Designing a nanobody against a bacterial winged helix-turn-helix domain

This site asks a binder to cover nonpolar side chains without leaving the charged groups among them short of partners. Leucines, an isoleucine and an alanine share a largely helical surface with arginines, aspartates and a glutamate. The target is a bacterial winged helix-turn-helix domain-containing protein, possibly just one domain of it, and the binder is a nanobody of 118 residues.

Target sequence: MAVPTYDLFIEPVLRYLAAHPEGVSAKDAHEAAADVLCVSDEDRQELLPSGAQLIYKNRAGWAHDRLKRAGLSSSPRRGTWKILRRDLIL

Starting nanobody: QWQLVESGGGLVQAGGSLRLSCTASGFTVSTSIVGWYRQTAGNEREWVAFILISGVTLYADSVKGRFTISRDNAKNTVYLQMNSLKPEDTAVYYCATIGGGGGGGISWGQGTPVTVSS

Numbering runs sequentially along each chain and follows no antibody scheme. Nothing here is measured: the structures and the effects on binding are all computed predictions.

At the start, the nanobody's framework lays Tyr37, Trp47 and Phe50 over the target's Ala70, Leu72, Arg85 and Leu88. CDR1 reaches target Ile10, CDR2 meets Glu11, Leu14, Leu88 and Leu90, and CDR3 runs past Tyr6, Ile10, Arg66, Arg69 and Ala70. Every edit below is made in the nanobody, on the best design so far, and is judged against that design.

1. It would seem that changing threonine 31 to tyrosine and isoleucine 98 to valine leaves predicted affinity about where it was. Position 31 in CDR1 has no lasting contact with either side chain. In CDR3, Ile98 rests against target Ile10 and Ala70, while the shorter valine meets Arg66 and Ala70, which may be an even trade. Neither edit is kept.

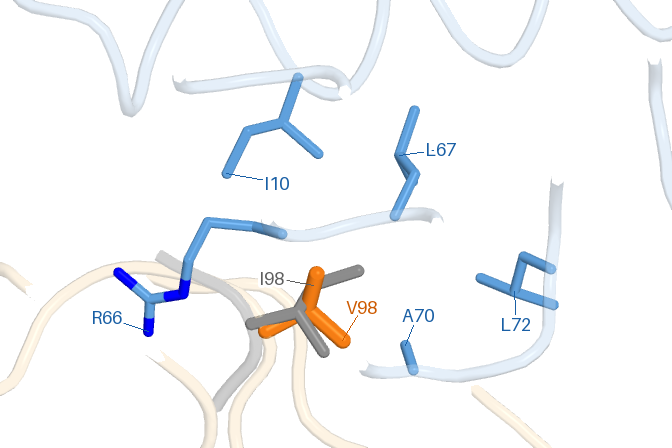
Isoleucine 98 to valine, with the old side chain gray, the new one orange, and target residues including Ile10, Arg66 and Ala70 blue. Dashes in these pictures mark polar contacts in a single prediction; the text goes by what most predictions agree on, which may be fewer bonds.

2. Changing valine 56 to threonine and glycine 103 to proline is evaluated for its effect on binding, and the computed call is strongly favorable. Val56 in CDR2 only grazes target Arg15, whereas threonine, similar in size but bearing a hydroxyl, hydrogen bonds to it. Pro103 gives up glycine's faint contact with target Arg66, though it may stiffen the glycine-rich CDR3. The credit cannot be divided, and both edits are carried forward.

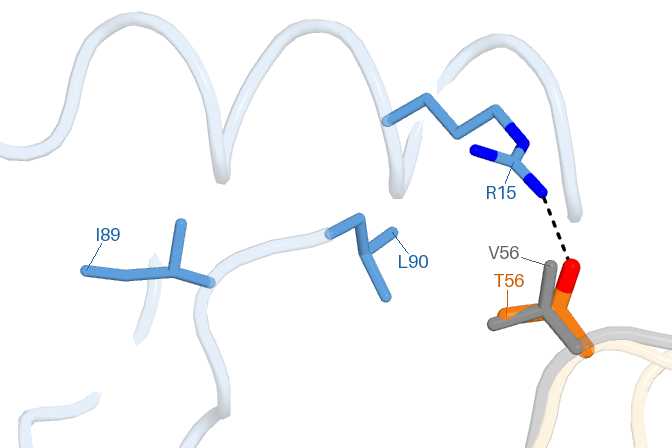
Valine 56 to threonine, with target Arg15, Ile89 and Leu90.

3. Changing serine 54 to histidine and glycine 105 to tyrosine may, by prediction, make the nanobody a far weaker binder than the best design so far. Ser54 in CDR2 hydrogen bonds to target Glu11 through both backbone and side chain, and Gly105 brushes target Arg66 and Arg69. The edited nanobody cannot be placed reliably on the target, so lost bonds or crowding by the rings are only inferences. Both edits are dropped.

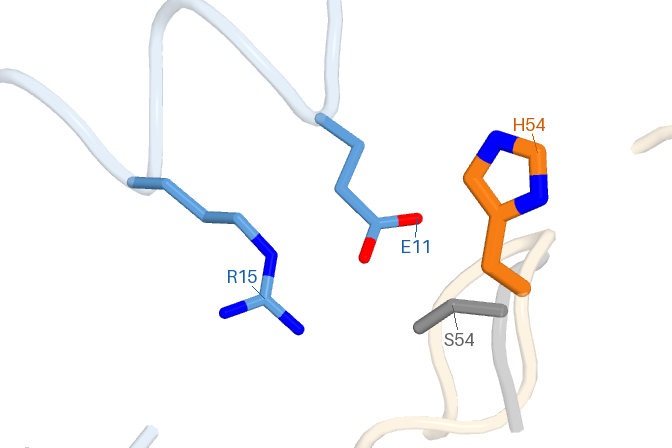
Serine 54 to histidine, with target Glu11 and Arg15.

4. Per the model, changing serine 54 to methionine and glycine 104 to glutamate probably lowers affinity a great deal. Methionine lies against target Glu11 but loses serine's hydrogen bonds to it. Glu104 retains the backbone hydrogen bond that glycine makes to target Arg69. That casts suspicion on position 54, where a nonpolar chain now adjoins a carboxylate, but the edits are not separated. Neither stays.

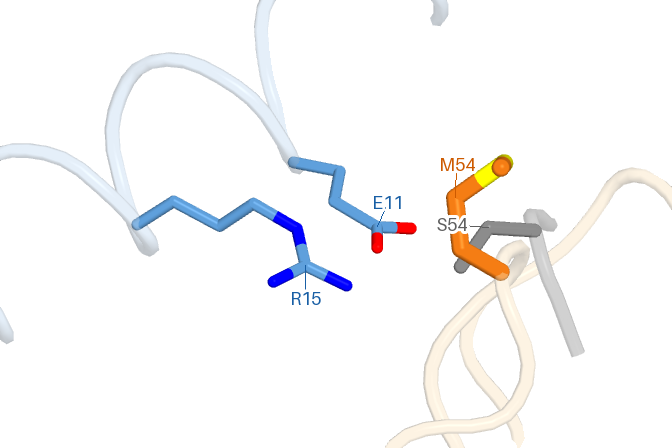
Serine 54 to methionine, with target Glu11 and Arg15.

5. If serine 54 to tyrosine is introduced alone, the predicted verdict for binding is severe impairment. No trustworthy bound arrangement emerges, but this time a single edit is responsible. A small hydroxyl close to the backbone seems to suit target Glu11, and tyrosine holds its hydroxyl much farther out on a rigid ring. Serine remains.

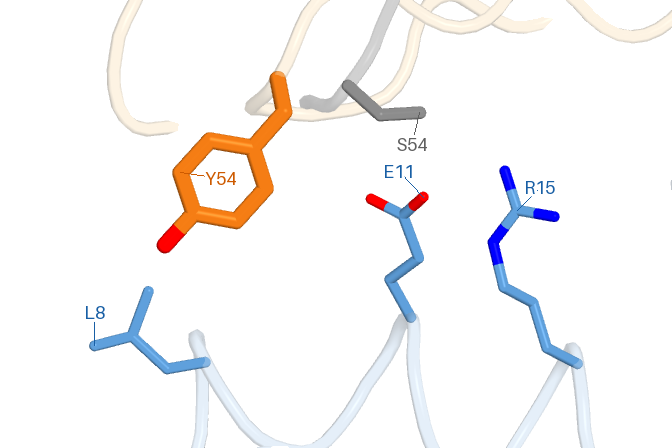
Serine 54 to tyrosine, with target Leu8, Glu11 and Arg15.

6. Introducing leucine 52 to arginine and glycine 104 to lysine sharply lowers modelled affinity. Beforehand, Leu52 in CDR2 sits against target Glu11 and Leu14, and the Gly104 backbone bonds to target Arg69. The new complex is too uncertain to read. Arginine might look like a partner for Glu11, but it could spoil the nonpolar fit at Leu14, and lysine brings positive charge toward target arginines. Both are discarded.

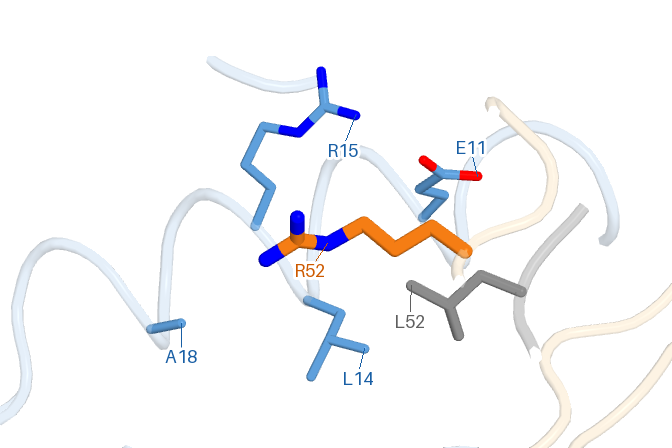
Leucine 52 to arginine, with target Glu11, Leu14, Arg15 and Ala18.

7. It would seem that changing isoleucine 98 to leucine and glycine 104 to aspartate leaves expected affinity roughly unchanged. In the best design so far, Ile98 contacts target Arg66 and Ala70, and leucine shifts this to Ile10 and Ala70. Asp104 loses the backbone bond to target Arg69, while the nanobody's Lys64 gains a hydrogen bond to the backbone of target Asp87. Gains and losses may cancel, and the pair is not adopted.

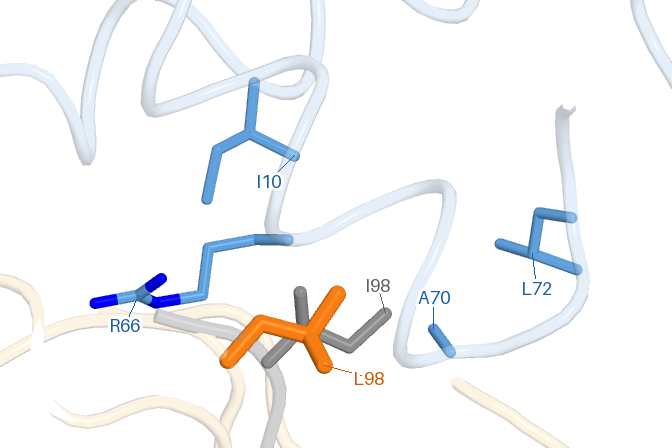
Isoleucine 98 to leucine, with target Ile10, Arg66, Ala70 and Leu72.

8. Pairing isoleucine 98 to leucine with glycine 101 to proline is evaluated next, and the predicted call on binding is favorable. Leu98 again reaches target Ile10 and Ala70, a sensible hydrophobic match. Position 101 has no steady partner before or after, so any help from proline presumably comes through loop shape. Elsewhere, nanobody Ile33 meets target Glu11, and nanobody Asp61 gains packing and a backbone hydrogen bond with target Asp87. The nanobody's Leu52 and Leu58 let go of target Leu14 and Leu90, respectively. Neither edit is isolated, and both go forward.

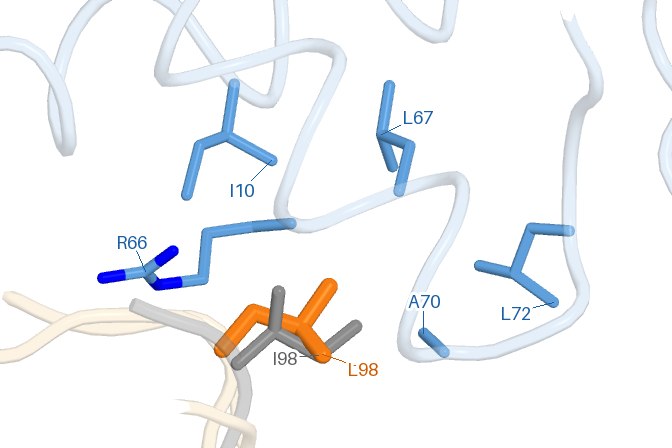
Isoleucine 98 to leucine, with target Ile10, Arg66, Leu67, Ala70 and Leu72.

9. Changing phenylalanine 50 to tryptophan may render the nanobody much less able to bind, according to the prediction. Phe50 presses on target Leu72, and with tryptophan the model finds no convincing way to seat the binder. Both residues are aromatic, so the likely trouble is the size or shape of the indole. Phenylalanine is retained.

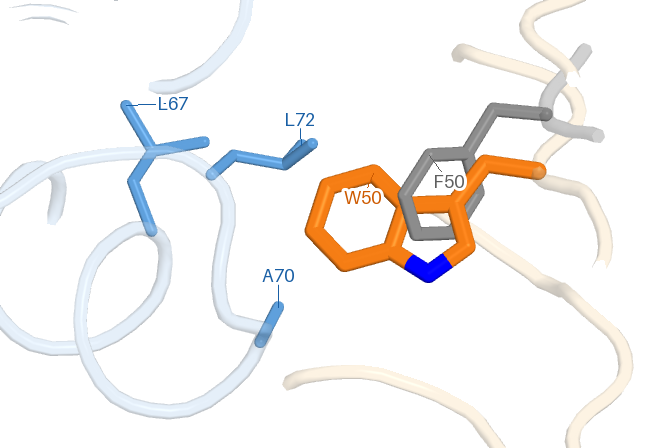
Phenylalanine 50 to tryptophan, with target Leu67, Ala70 and Leu72.

10. Per the model, changing serine 54 to arginine and proline 103 to tryptophan probably lowers affinity. Despite its complementary charge, Arg54 only skims target Glu11, and the hydrogen bonds vanish. Pro103 by now rests on target Trp62 and makes a backbone hydrogen bond to Arg66, and tryptophan preserves only the Trp62 contact. Nanobody Leu98 also slips off target Ile10. Either edit could contribute, and neither is kept.

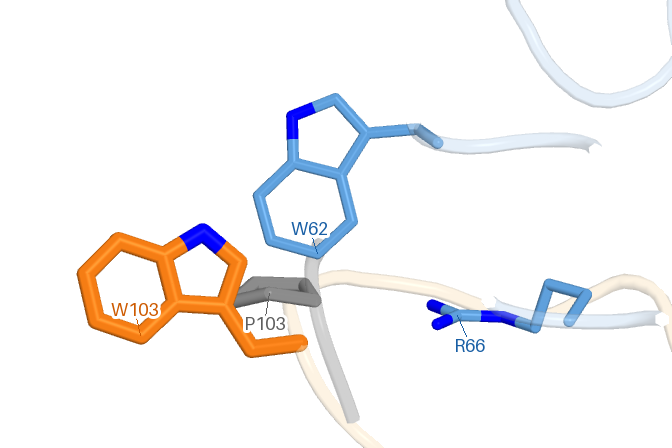
Proline 103 to tryptophan, with target Trp62 and Arg66.

11. If glycine 104 to aspartate and isoleucine 106 to tryptophan are introduced, the computed verdict is a large loss of binding. In the best design so far, the Gly104 backbone bonds to target Arg66, and Ile106 fits against target Arg69 and Ala70. The edited complex has no dependable structure. Asp104 was part of a neutral pair in design 7, which hints that the bulky tryptophan is at fault, although the loop has changed since. Both edits are set aside.

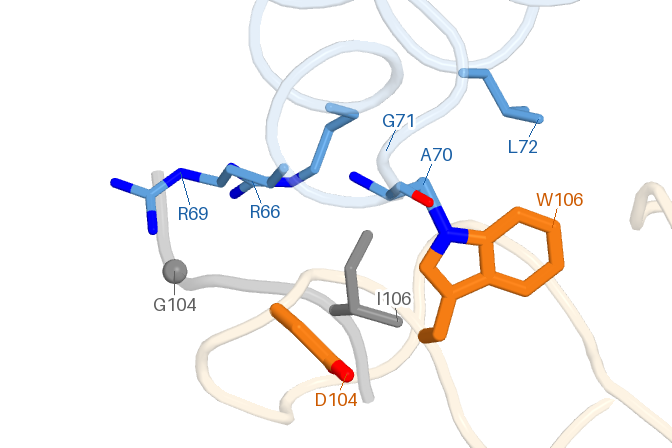
Isoleucine 106 to tryptophan and glycine 104 to aspartate, with target Arg66, Arg69 and Ala70.

12. Introducing leucine 58 to alanine and glycine 99 to aspartate greatly lowers predicted affinity. Leu58 in CDR2 leans on target Leu88, whereas alanine scarcely reaches Leu88 or Leu90. Gly99 lightly contacts target Tyr6, Asp7 and Ile10, and aspartate there pushes a negative charge against Asp7. Nanobody Leu98 loses target Ile10, though Phe50 picks up target Leu14. Lost packing and repulsion plausibly add up, and the design is dropped.

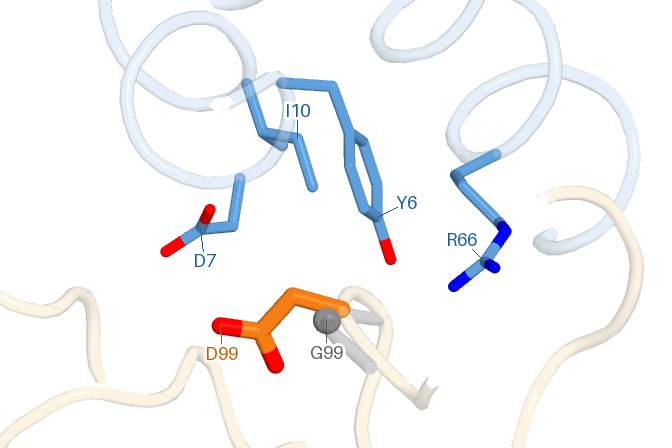
Glycine 99 to aspartate, with target Tyr6, Asp7, Ile10 and Arg66.

13. It would seem that serine 54 to tyrosine, now made with Leu98 and Pro101 present, leaves modelled affinity lower. The loss is milder than in design 5, and here the contacts can be read: tyrosine hardly meets target Glu11 and makes no hydrogen bond to it. A new backbone bond from nanobody Leu98 to target Arg66 apparently fails to compensate. Serine stays.

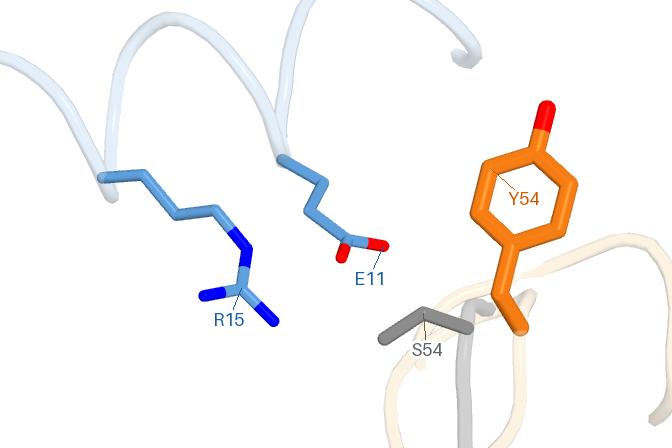
Serine 54 to tyrosine, with target Glu11 and Arg15.

14. Changing threonine 56 to isoleucine and proline 103 to glycine is evaluated for binding, and the computed call is unfavorable. Isoleucine has no hydroxyl to bond with target Arg15 and makes only glancing contact with it, Glu11 and Leu90. Glycine gives up proline's packing on target Trp62 and its backbone bond to Arg66. This agrees with design 2 but again moves both positions together. Thr56 and Pro103 remain.

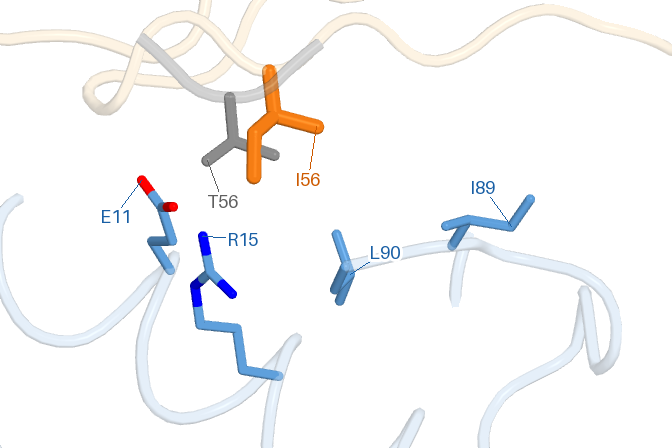
Threonine 56 to isoleucine, with target Glu11, Arg15, Ile89 and Leu90.

15. Changing serine 54 to histidine and leucine 58 to tryptophan is predicted to give a weaker binder than the best design so far. Trp58 keeps target Leu88 and spreads onto Leu14, Arg15 and Ala18, while His54 trades the hydrogen bonds to target Glu11 for a slight touch. The broader packing seemingly cannot repay that loss, though the effect of tryptophan alone is unknown. Neither edit is taken.

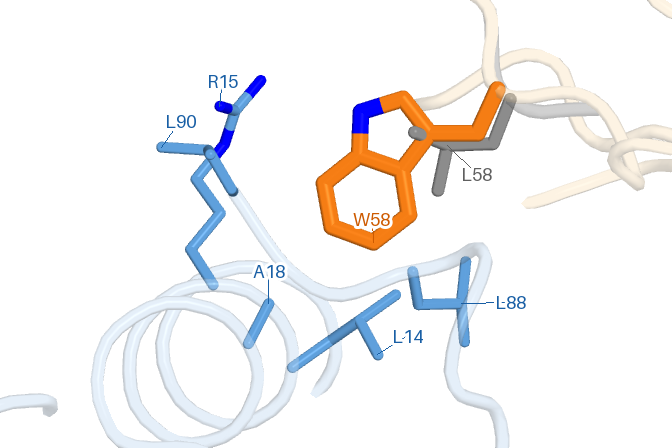
Leucine 58 to tryptophan, with target Leu14, Arg15, Ala18 and Leu88.

16. Per the model, leucine 58 to isoleucine probably boosts affinity. Both isomers lie against target Leu88, so that contact does not explain the gain. Nanobody Leu52 regains target Leu14, while nanobody Trp47 leaves target Leu88 and Asp61 loses its packing and backbone bond with target Asp87. Branching nearer the backbone may let CDR2 settle more comfortably. The edit is carried forward.

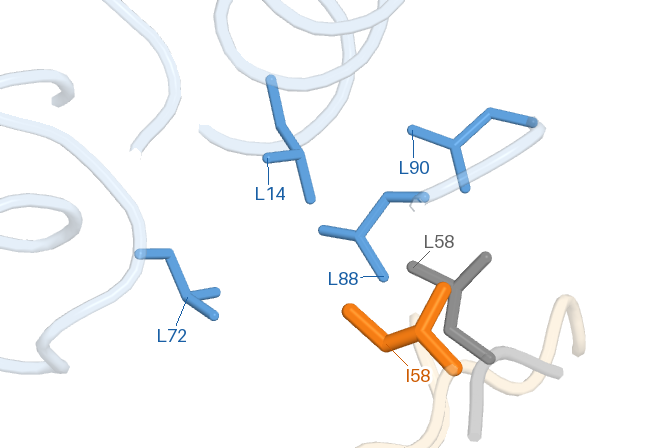
Leucine 58 to isoleucine, with target Leu14, Leu72, Leu88 and Leu90.

17. If serine 54 to histidine and glycine 99 to tryptophan are introduced, the expected verdict for binding is heavy impairment. The binder's position becomes uncertain, so only the old contacts offer clues. Histidine removes the hydroxyl that bonds to target Glu11, and tryptophan may crowd target Tyr6, Asp7, Ile10 and Arg66, which glycine just skirts. Both edits are rejected.

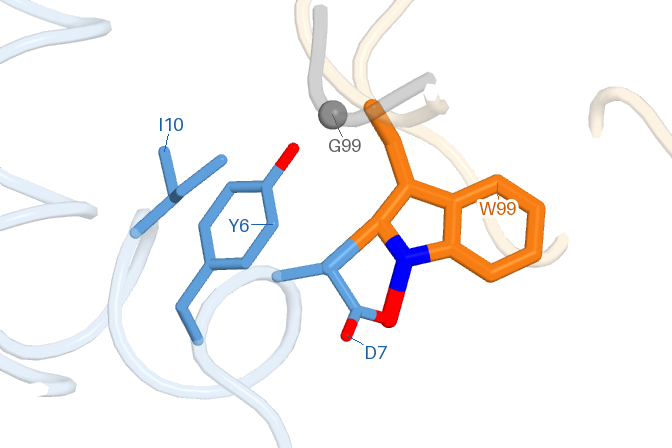
Glycine 99 to tryptophan, with target Tyr6, Asp7 and Ile10.

The best design overall is design 16, which carries valine 56 to threonine, leucine 58 to isoleucine, isoleucine 98 to leucine, glycine 101 to proline and glycine 103 to proline. It is predicted to bind far better than the start, and its interface is modelled with confidence.

Final nanobody: QWQLVESGGGLVQAGGSLRLSCTASGFTVSTSIVGWYRQTAGNEREWVAFILISGTTIYADSVKGRFTISRDNAKNTVYLQMNSLKPEDTAVYYCATLGGPGPGGISWGQGTPVTVSS

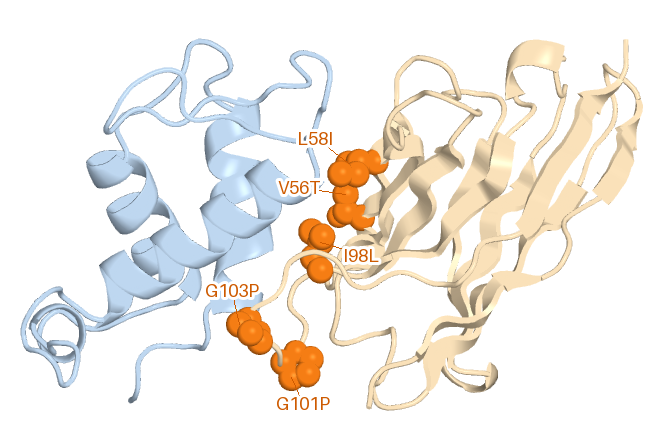
The whole final complex, with the target pale blue, the binder pale orange, and side chains that differ from the start as orange spheres.

For this target, the predictions favor small hydroxyl residues facing the charged helix surface: nanobody Ser54 at target Glu11 and Thr56 at target Arg15. The case for serine is the firmer one, since every design that replaces it fares worse, although only larger residues are tried. At the edge of the final interface, nanobody Lys64 forms a salt bridge with target Asp87, which may offset the nearby negative charge of nanobody Asp61.

Over the nonpolar patches, the predictions favor aliphatic side chains of moderate size. The nanobody's Ile33 and Leu98 cover target Ile10, its Leu52 covers Leu14, its Ile58 covers Leu88, and its Ile106 meets Arg69 and Ala70. Its aromatic Tyr37, Trp47 and Phe50 complete the cover of target Ala70 and Leu72. In CDR3, the favored designs keep Gly100 and Gly104, whose backbones bond to target Tyr6 and Arg66, and carry prolines at 101 and 103, neither of them tested alone.

The predictions argue most directly against a large side chain at nanobody position 54 and tryptophan at 50. With less certainty, because the edits come in pairs, they also discourage tryptophan at 99 or 106, arginine at 52, alanine at 58, and like charges beside target Asp7 or the target's arginines.